# Side-chain swaps in a minibinder against an SMP-30/gluconolactonase/LRE family protein

The target is an SMP-30/gluconolactonase/LRE family protein from Alphaproteobacteria.

Target sequence: MDVEIVAEDLQFPEGPVVCEDGSVIVVELRRQQVTRIRKDGTKQVVARVEGAPNGLAVGPDGALYCCNNGGSVWVQRPGRPGFVPAGAPEDYRYGWIDRIDISTGKVERLYTDCDGIPLAGPNDIVFDASGGFWFTDNGKDLATHERHGGLFHASADGSSIKRVVHGLALNGVGLSPDGETVYAAETPRRLLMAFPASSKDIAADSDAAIPATIGHGIFCGRIVASFPNREMLDSLAIEADGIVAQGKVAEGSGIARIDPETGQSELVEFPDRLPTNIAFGGSDMRDAYVTLSATGRLAKVRWPAPGMRLPFGC

Starting binder sequence: GLKELVELRERYENISDEPSMEGLFVLDEVEDENGTEEEEEEYKKILEKQIKMKEERLRRRGRR

Predicted starting complex, target first:
Amino acid sequence: MDVEIVAEDLQFPEGPVVCEDGSVIVVELRRQQVTRIRKDGTKQVVARVEGAPNGLAVGPDGALYCCNNGGSVWVQRPGRPGFVPAGAPEDYRYGWIDRIDISTGKVERLYTDCDGIPLAGPNDIVFDASGGFWFTDNGKDLATHERHGGLFHASADGSSIKRVVHGLALNGVGLSPDGETVYAAETPRRLLMAFPASSKDIAADSDAAIPATIGHGIFCGRIVASFPNREMLDSLAIEADGIVAQGKVAEGSGIARIDPETGQSELVEFPDRLPTNIAFGGSDMRDAYVTLSATGRLAKVRWPAPGMRLPFGC
Amino acid sequence: GLKELVELRERYENISDEPSMEGLFVLDEVEDENGTEEEEEEYKKILEKQIKMKEERLRRRGRR
Repeated sequence: MDVEIVAEDLQFPEGPVVCEDGSVIVVELRRQQVTRIRKDGTKQVVARVEGAPNGLAVGPDGALYCCNNGGSVWVQRPGRPGFVPAGAPEDYRYGWIDRIDISTGKVERLYTDCDGIPLAGPNDIVFDASGGFWFTDNGKDLATHERHGGLFHASADGSSIKRVVHGLALNGVGLSPDGETVYAAETPRRLLMAFPASSKDIAADSDAAIPATIGHGIFCGRIVASFPNREMLDSLAIEADGIVAQGKVAEGSGIARIDPETGQSELVEFPDRLPTNIAFGGSDMRDAYVTLSATGRLAKVRWPAPGMRLPFGC
Repeated sequence: GLKELVELRERYENISDEPSMEGLFVLDEVEDENGTEEEEEEYKKILEKQIKMKEERLRRRGRR
């Protein structure tokens, strides 16, 4: 595949959203902003945020919904360009979900907790056809303790949030084409996992210290695929036929195209060891945009299959 | 130097409870690269702070 670099000088880009006009909106975690990359390569600041913006999606109201992990410490590895995240900052308090008006850049901190328990490190996000959204939380590693992550479902208007699974450090999230399966990447064990989308409709155990609709830990979901060694799973998007396009970082880096029925995959390589995320666009949905996060670039390739159309767009 | 970076990296890897994205990113591509002295010093400073925090947390768990 011919990899085209369509933007440079991004500070740890993530959360690509492909708009109908051919522009791509990303977050820059280290720059603490949401940036539009126009088709001609020029950049526009959409919004500035506190913390560290991460996963990004368009909601039913046309606004951007942004996972915010509450901030990072950044380091440049010796002899390498760019900065990578290196832990929680001293002023970390919690993570949150931002709602962002694209036209004005107005930012609202939409969710900061679930049932009075602060969010730790929101990571990735996807809307369902009903206009609600799933998001993952990767947790946060602090000086005195760890804040645990999980899987959440929430309403776009800020009125309802549910913890579906607790106790997993989750990264990428996406929905199967029929909307019945939630895929999420689990960081410590390098697992692509699957959860029933109906799990958001189950009543949480009101007697539990951390209420969740289907429970705690890895036994709440099905293991779709696993990867060895340090082949870590970042964010993901779904192809129209249900293949999971999974960012795989560090060892064996690239976008892994995972068949969720067999767990088999093929790798599409990129010129960055941190190809963290992918989004699809173009009239045939075969333009793939990949965030090359270590080197601060946005890549474009023709994809071997069309991506799944998302329910809301910009 | 390189020897100090390798030793620091080994301490970081050995103290982690579970693999993390940030833990892996910090160590990736460092073992065979030369940076400037300033880059090495800033990297060591940040990584030593993270190691100290994790070592203290593990000692607290060991008391229980």

All structures and binding effects described here were predicted by computation, not measured.

## E29M, E33K and E40D

Together, E29M, E33K and E40D were predicted to be harmful relative to the starting design, which remained the current lead. Binder E29 had formed salt bridges with target R77, R80 and R273, E40 had rested against target P78, and E33 had no steady partner. The mutant could not be placed confidently on the target. Removing a negative charge from among arginines was a plausible cause, though the swaps were not separated.

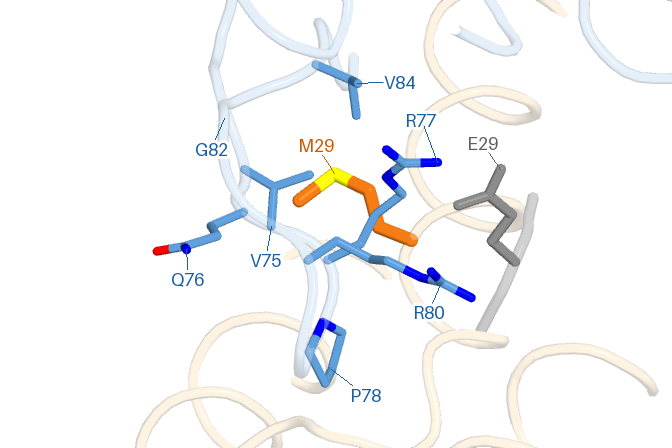
E29M overlaid on the earlier pose near target R77, P78 and R80, with the old side chain gray, the new one orange and target residues blue. These views use one predicted model apiece and draw its polar contacts as dashes; the description keeps to bonds found in a majority of the models.

## F25L, V30I and R60Y

The mutant carrying F25L, V30I and R60Y was also predicted to be harmful. Binder F25 had sat against a hydrophobic patch of target F12, V84, P85, V249 and L274, while V30 met target R77 and P78, and R60 only grazed target T144. No reliable pose emerged. Leucine may have covered the patch less fully than the aromatic ring, but the other swaps could have contributed.

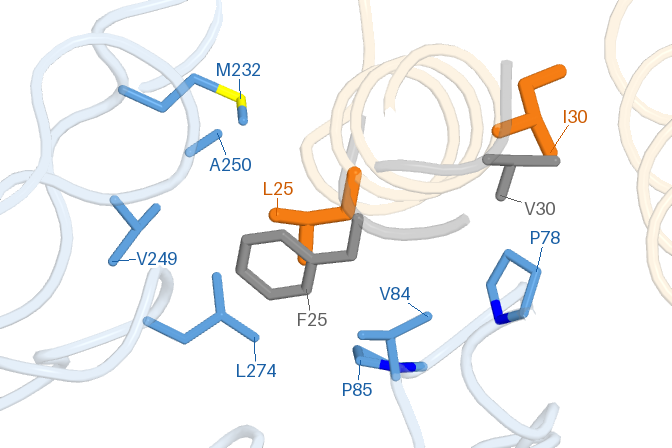
F25L and V30I with target P78, V84, P85, V249 and L274.

## P19Y

P19Y was predicted to be harmless, with no clear gain, and was not kept. The binder's loop proline had leaned on target P188. Tyrosine made a backbone hydrogen bond there and reached target R230 and M232, but binder M21, E22 and F25 each lost an interaction, perhaps cancelling the benefit.

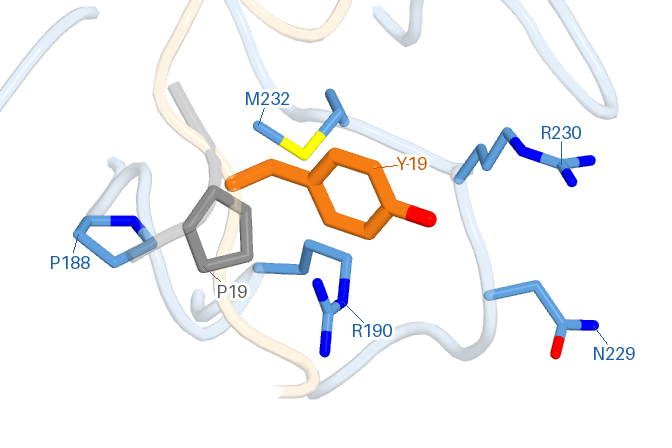
P19Y beside target P188, R230 and M232.

## L24A, I46A and Q50N

Shortening side chains through L24A, I46A and Q50N was predicted to be harmful. Binder L24 in helix 2 had nestled against target R230, M232 and A250. In helix 3, I46 had met target V75, and Q50 had brushed target residues 86 to 88. The mutant's placement was uncertain, possibly because the alanines buried too little nonpolar surface.

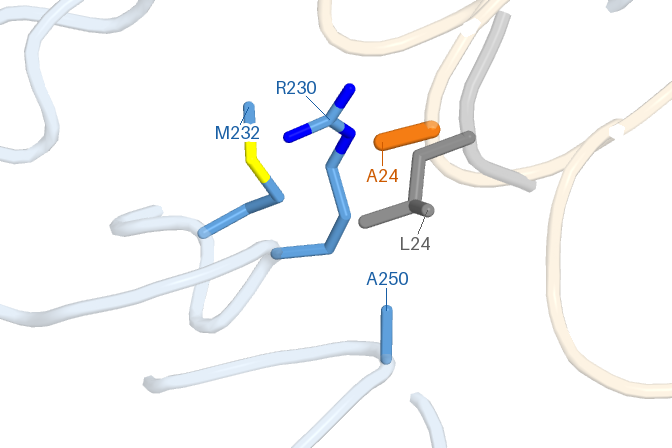
L24A with target R230, M232 and A250.

## E31P

E31P was predicted to be very helpful, and this mutant became the current lead. The glutamate, in the binder loop between helices 2 and 3, had no lasting target contact, whereas proline lay against target P78. Binder D32 gained a backbone hydrogen bond to P78, and V30 replaced E29 in bonding through the backbone to target R80, although E29 also lost its salt bridge to target R273. Proline restricts backbone rotation, so it may have held the loop in a shape suited to the target.

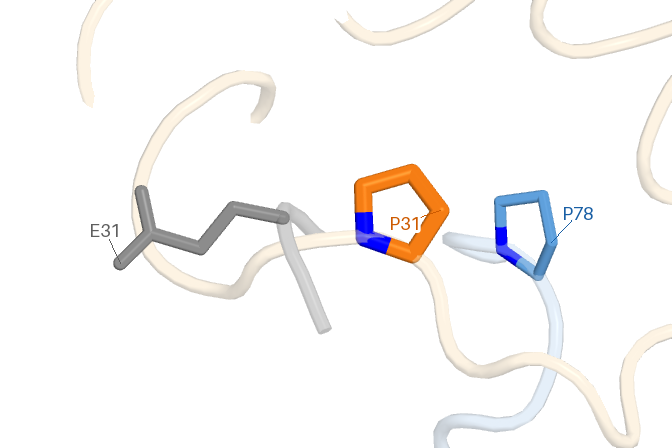
E31P next to target P78.

## D32T

The swap D32T was predicted to be harmless but no improvement, and the current lead stood. Threonine kept the backbone hydrogen bond to target P78 while giving up aspartate's salt bridge to target R80, which paired with binder E29 instead. The backbone seemed to matter more than the charge at this position.

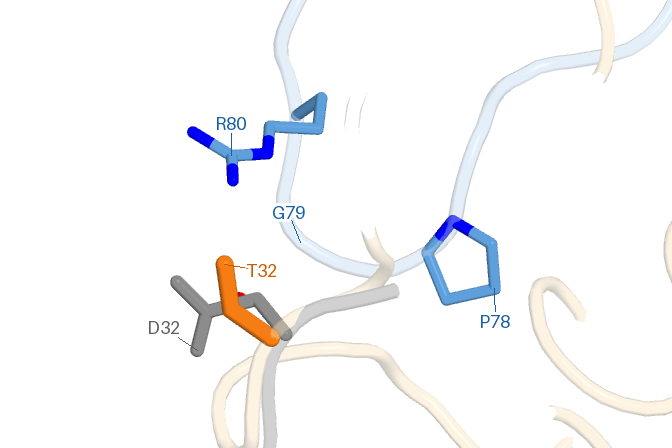
D32T with target P78, G79 and R80.

## R57G

R57G was predicted to be harmful. From helix 3, the binder's arginine had formed salt bridges with target D141 and E146 and lain along T144 and H145. Glycine retained no steady contact. Losing the charge pairing probably accounted for the result, and glycine may also have loosened the helix.

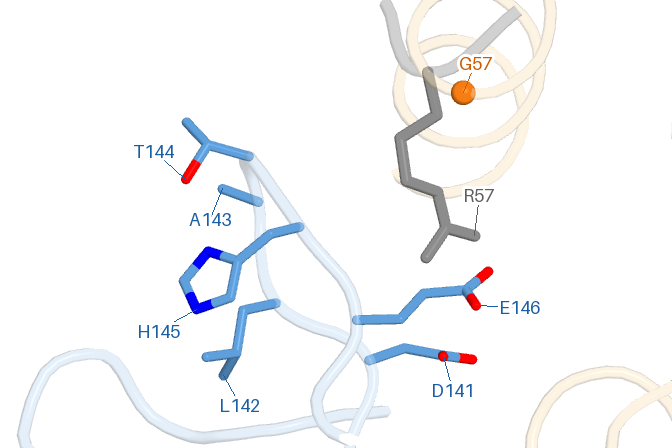
R57G facing the target loop from D141 to E146.

## D28E, E39D and R61H

The combination of D28E, E39D and R61H was predicted to be very harmful. Binder D28 had paired with target R273, E39 had hydrogen-bonded to the backbone of target G79, and R61 had paired with target E146. The mutant had no dependable pose. The acid swaps preserved charge but altered reach, and histidine is shorter than arginine and mostly neutral, so any of these interactions might have been disrupted.

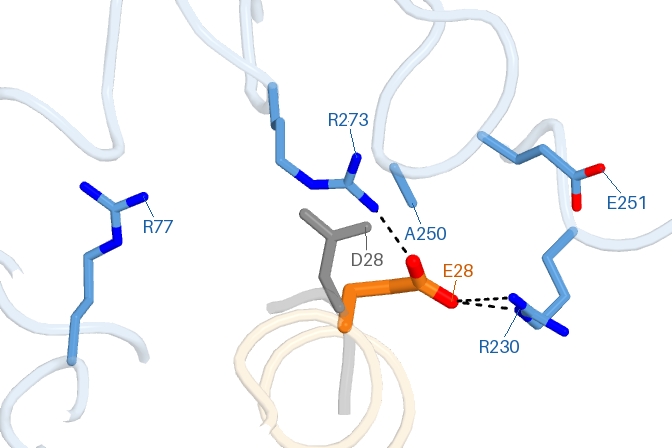
D28E near target R77, A250 and R273.

## P19Y with P31 present

Made in the current lead, P19Y was again predicted to be harmless, and again was not adopted. As before, tyrosine exchanged packing on target P188 for a backbone hydrogen bond and reached target R230 and M232. Binder R60 gained a salt bridge to target E146 while F25 lost touch with target V249, with no evident net benefit.

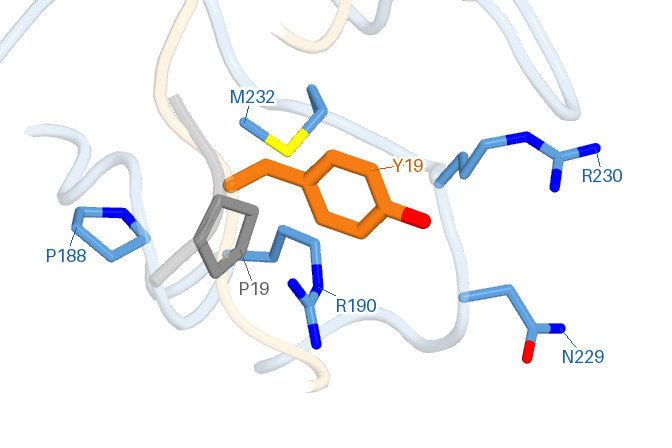
P19Y among target P188, R190, R230 and M232.

## E40K

On its own, E40K was predicted to be very harmful. Binder E40 in helix 3 had simply rested on target P78, yet the lysine mutant could not be positioned with confidence. That contact hardly explained so large an effect. A positive charge may have been unwelcome near a target loop bearing R77 and R80.

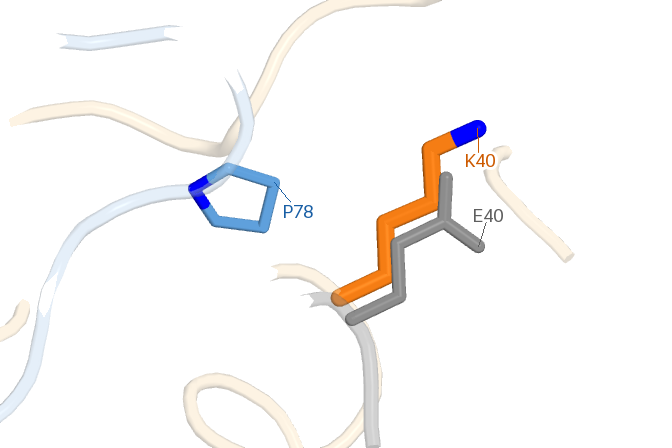
E40K overlaid on the earlier pose beside target P78.

## P19Y, S20T and D32S

Combined, P19Y, S20T and D32S were predicted to be helpful, and all were carried forward in the current lead. Binder Y19 moved from target P188 to R230 and M232. T20 leaned on target D141, where serine had only skimmed target T187 and M232. S32 preserved the backbone bond to target P78 without the salt bridge to R80. Since P19Y alone had been neutral, the gain presumably involved the other swaps, but neither was tested singly.

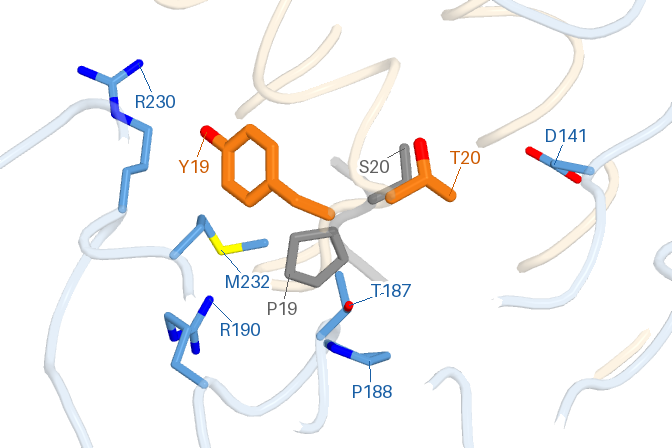
P19Y and S20T with target D141, P188, R230 and M232.

## E13L

E13L was predicted to be harmful. The glutamate in binder helix 1 had formed a salt bridge with target R230, which leucine scarcely reached. Binder L24 also lost contact with target A250, and F25 and E29 lost interactions with target R77. New salt bridges elsewhere did not appear to make up for the missing one.

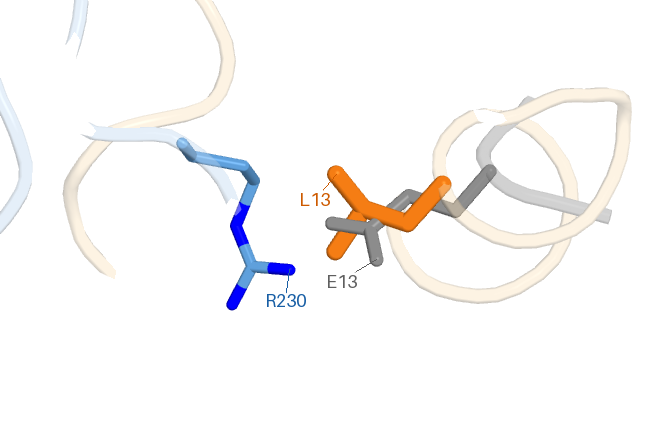
E13L opposite target R230.

## V30P, E40K and R59K

A mutant with V30P, E40K and R59K was predicted to be harmful. Binder P30 kept valine's backbone hydrogen bond to target R80, and residue 59 had no steady partner before or after. K40 lost the contact that glutamate had made with target P78. Its earlier result made E40K the likeliest cause, although the penalty was smaller in this setting.

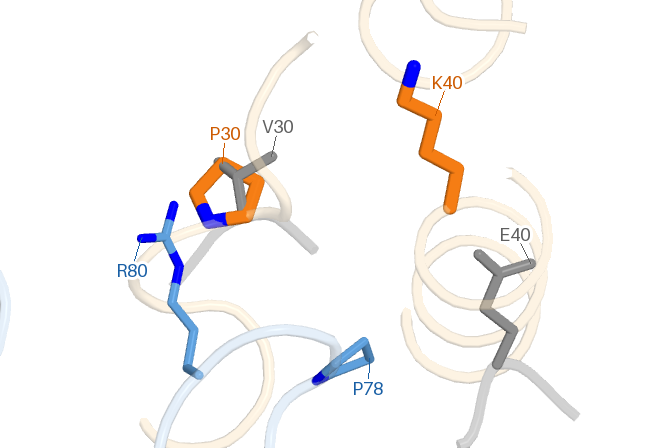
V30P and E40K near target P78 and R80.

## E22N, F25M and Y43L

Introducing E22N, F25M and Y43L was predicted to be very harmful. Binder N22 kept target A86 but lost P85 and G87, and L43 kept target P78 but lost V75 and R77. M25 still met the same hydrophobic patch, though without the backbone bond to target R77. Thinner packing across helices 2 and 3 was a reasonable explanation, with no single swap identifiable as the cause.

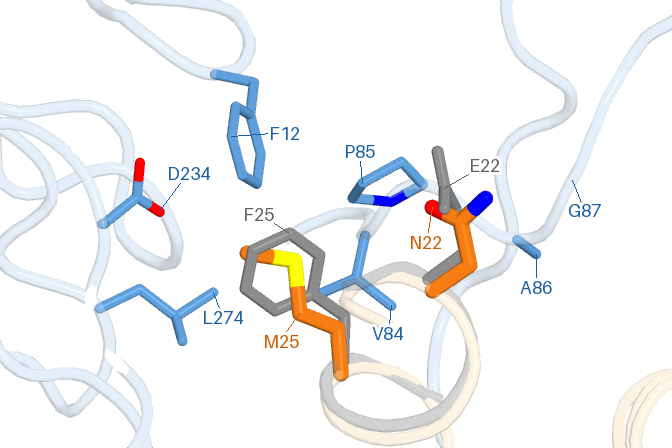
F25M and E22N with target F12, V84, P85, A86 and L274.

## E29R, R57K and R60K

E29R, R57K and R60K were jointly predicted to be harmful. Binder R29 gave up glutamate's salt bridge to target R77 and put a positive charge near target R80, suggesting repulsion. K57 maintained the salt bridges to target D141 and E146. However, K60 lost arginine's hydrogen bond to the backbone of target T144, and binder R61 parted from E146, so the charge reversal may not have acted alone.

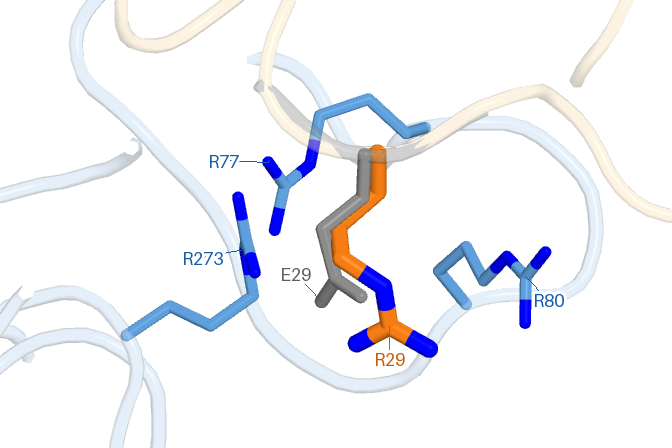
E29R among target R77, R80 and R273.

## E22A, E29N and Q50R

The set E22A, E29N and Q50R was predicted to be very harmful. Binder A22 no longer reached target P85 or G87, and N29 offered neutral hydrogen bonds to target R77 and R80 in place of a salt bridge to R77. R50 kept its bond to the backbone of target A86 and added a salt bridge to target D141. That addition apparently could not offset the losses, which included backbone bonds from binder F25 and V30.

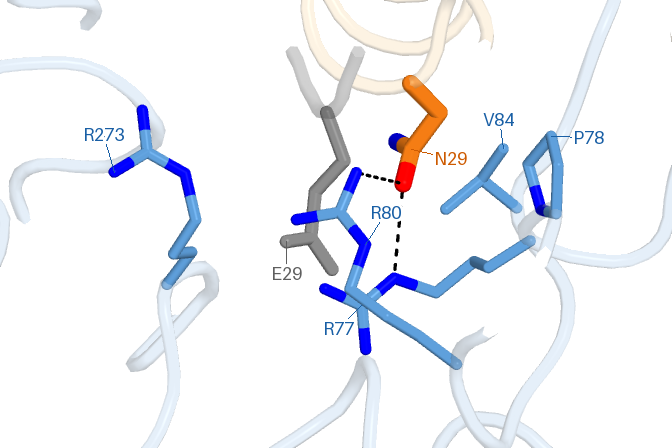
E29N near target R77, R80 and R273.

## R57A

R57A was predicted to be harmful, leaving the current lead unchanged. Alanine lost the salt bridges to target D141 and E146 and made only glancing contact with the latter. Because alanine suits helices well, this result suggested that the missing arginine side chain, more than added flexibility, had also been the problem with glycine.

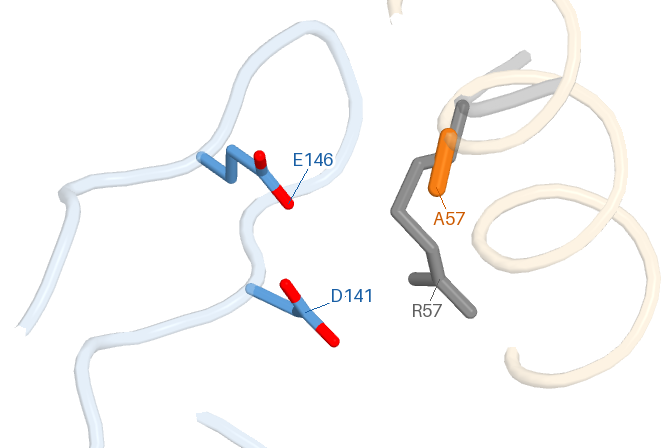
R57A with target D141 and E146.

## What this target wants from a binder

The best design carried P19Y, S20T, E31P and D32S. It was predicted to bind far better than the starting design, with a confidently modelled interface.

Final binder sequence: GLKELVELRERYENISDEYTMEGLFVLDEVPSENGTEEEEEEYKKILEKQIKMKEERLRRRGRR

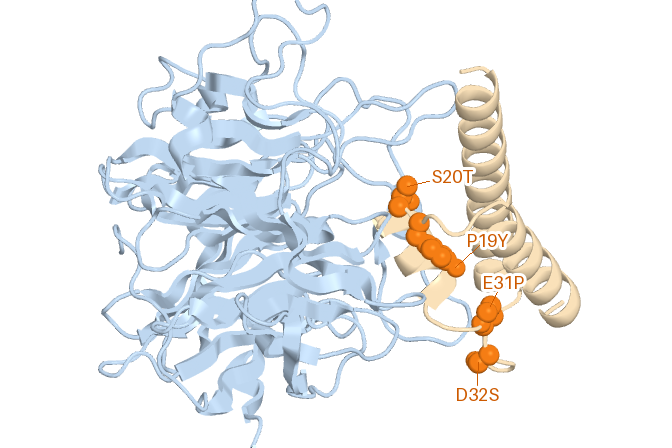
The final complex, with the target pale blue, the binder pale orange and side chains that differ from the start as orange spheres.

The predictions favored proline at binder position 31, against target P78, with the backbones of residues 30 and 32 bonding to the same target loop. Position 32 tolerated small polar side chains. Y19 and T20 were favored as a set with S32.

They also favored matching the target's charges: glutamate at binder position 13 for target R230, and arginine at 57 for target D141 and E146. Evidence from combined swaps supported keeping binder D28 and E29 against the target's arginines, E39 by target G79, and R60 and R61 along target T144 to E146. Similar evidence favored full-sized packing residues, namely binder F25 on the patch around target F12 and V84, L24 on target M232, E22 on target P85 to G87, and Y43 and I46 on target V75.

The swaps to avoid, by these predictions, were lysine at binder position 40, removal of the charge at 13 or 57 and, less certainly, loss of the acid at 29 or trimming of the packing side chains. Even swaps that preserved charge could not be assumed to be safe.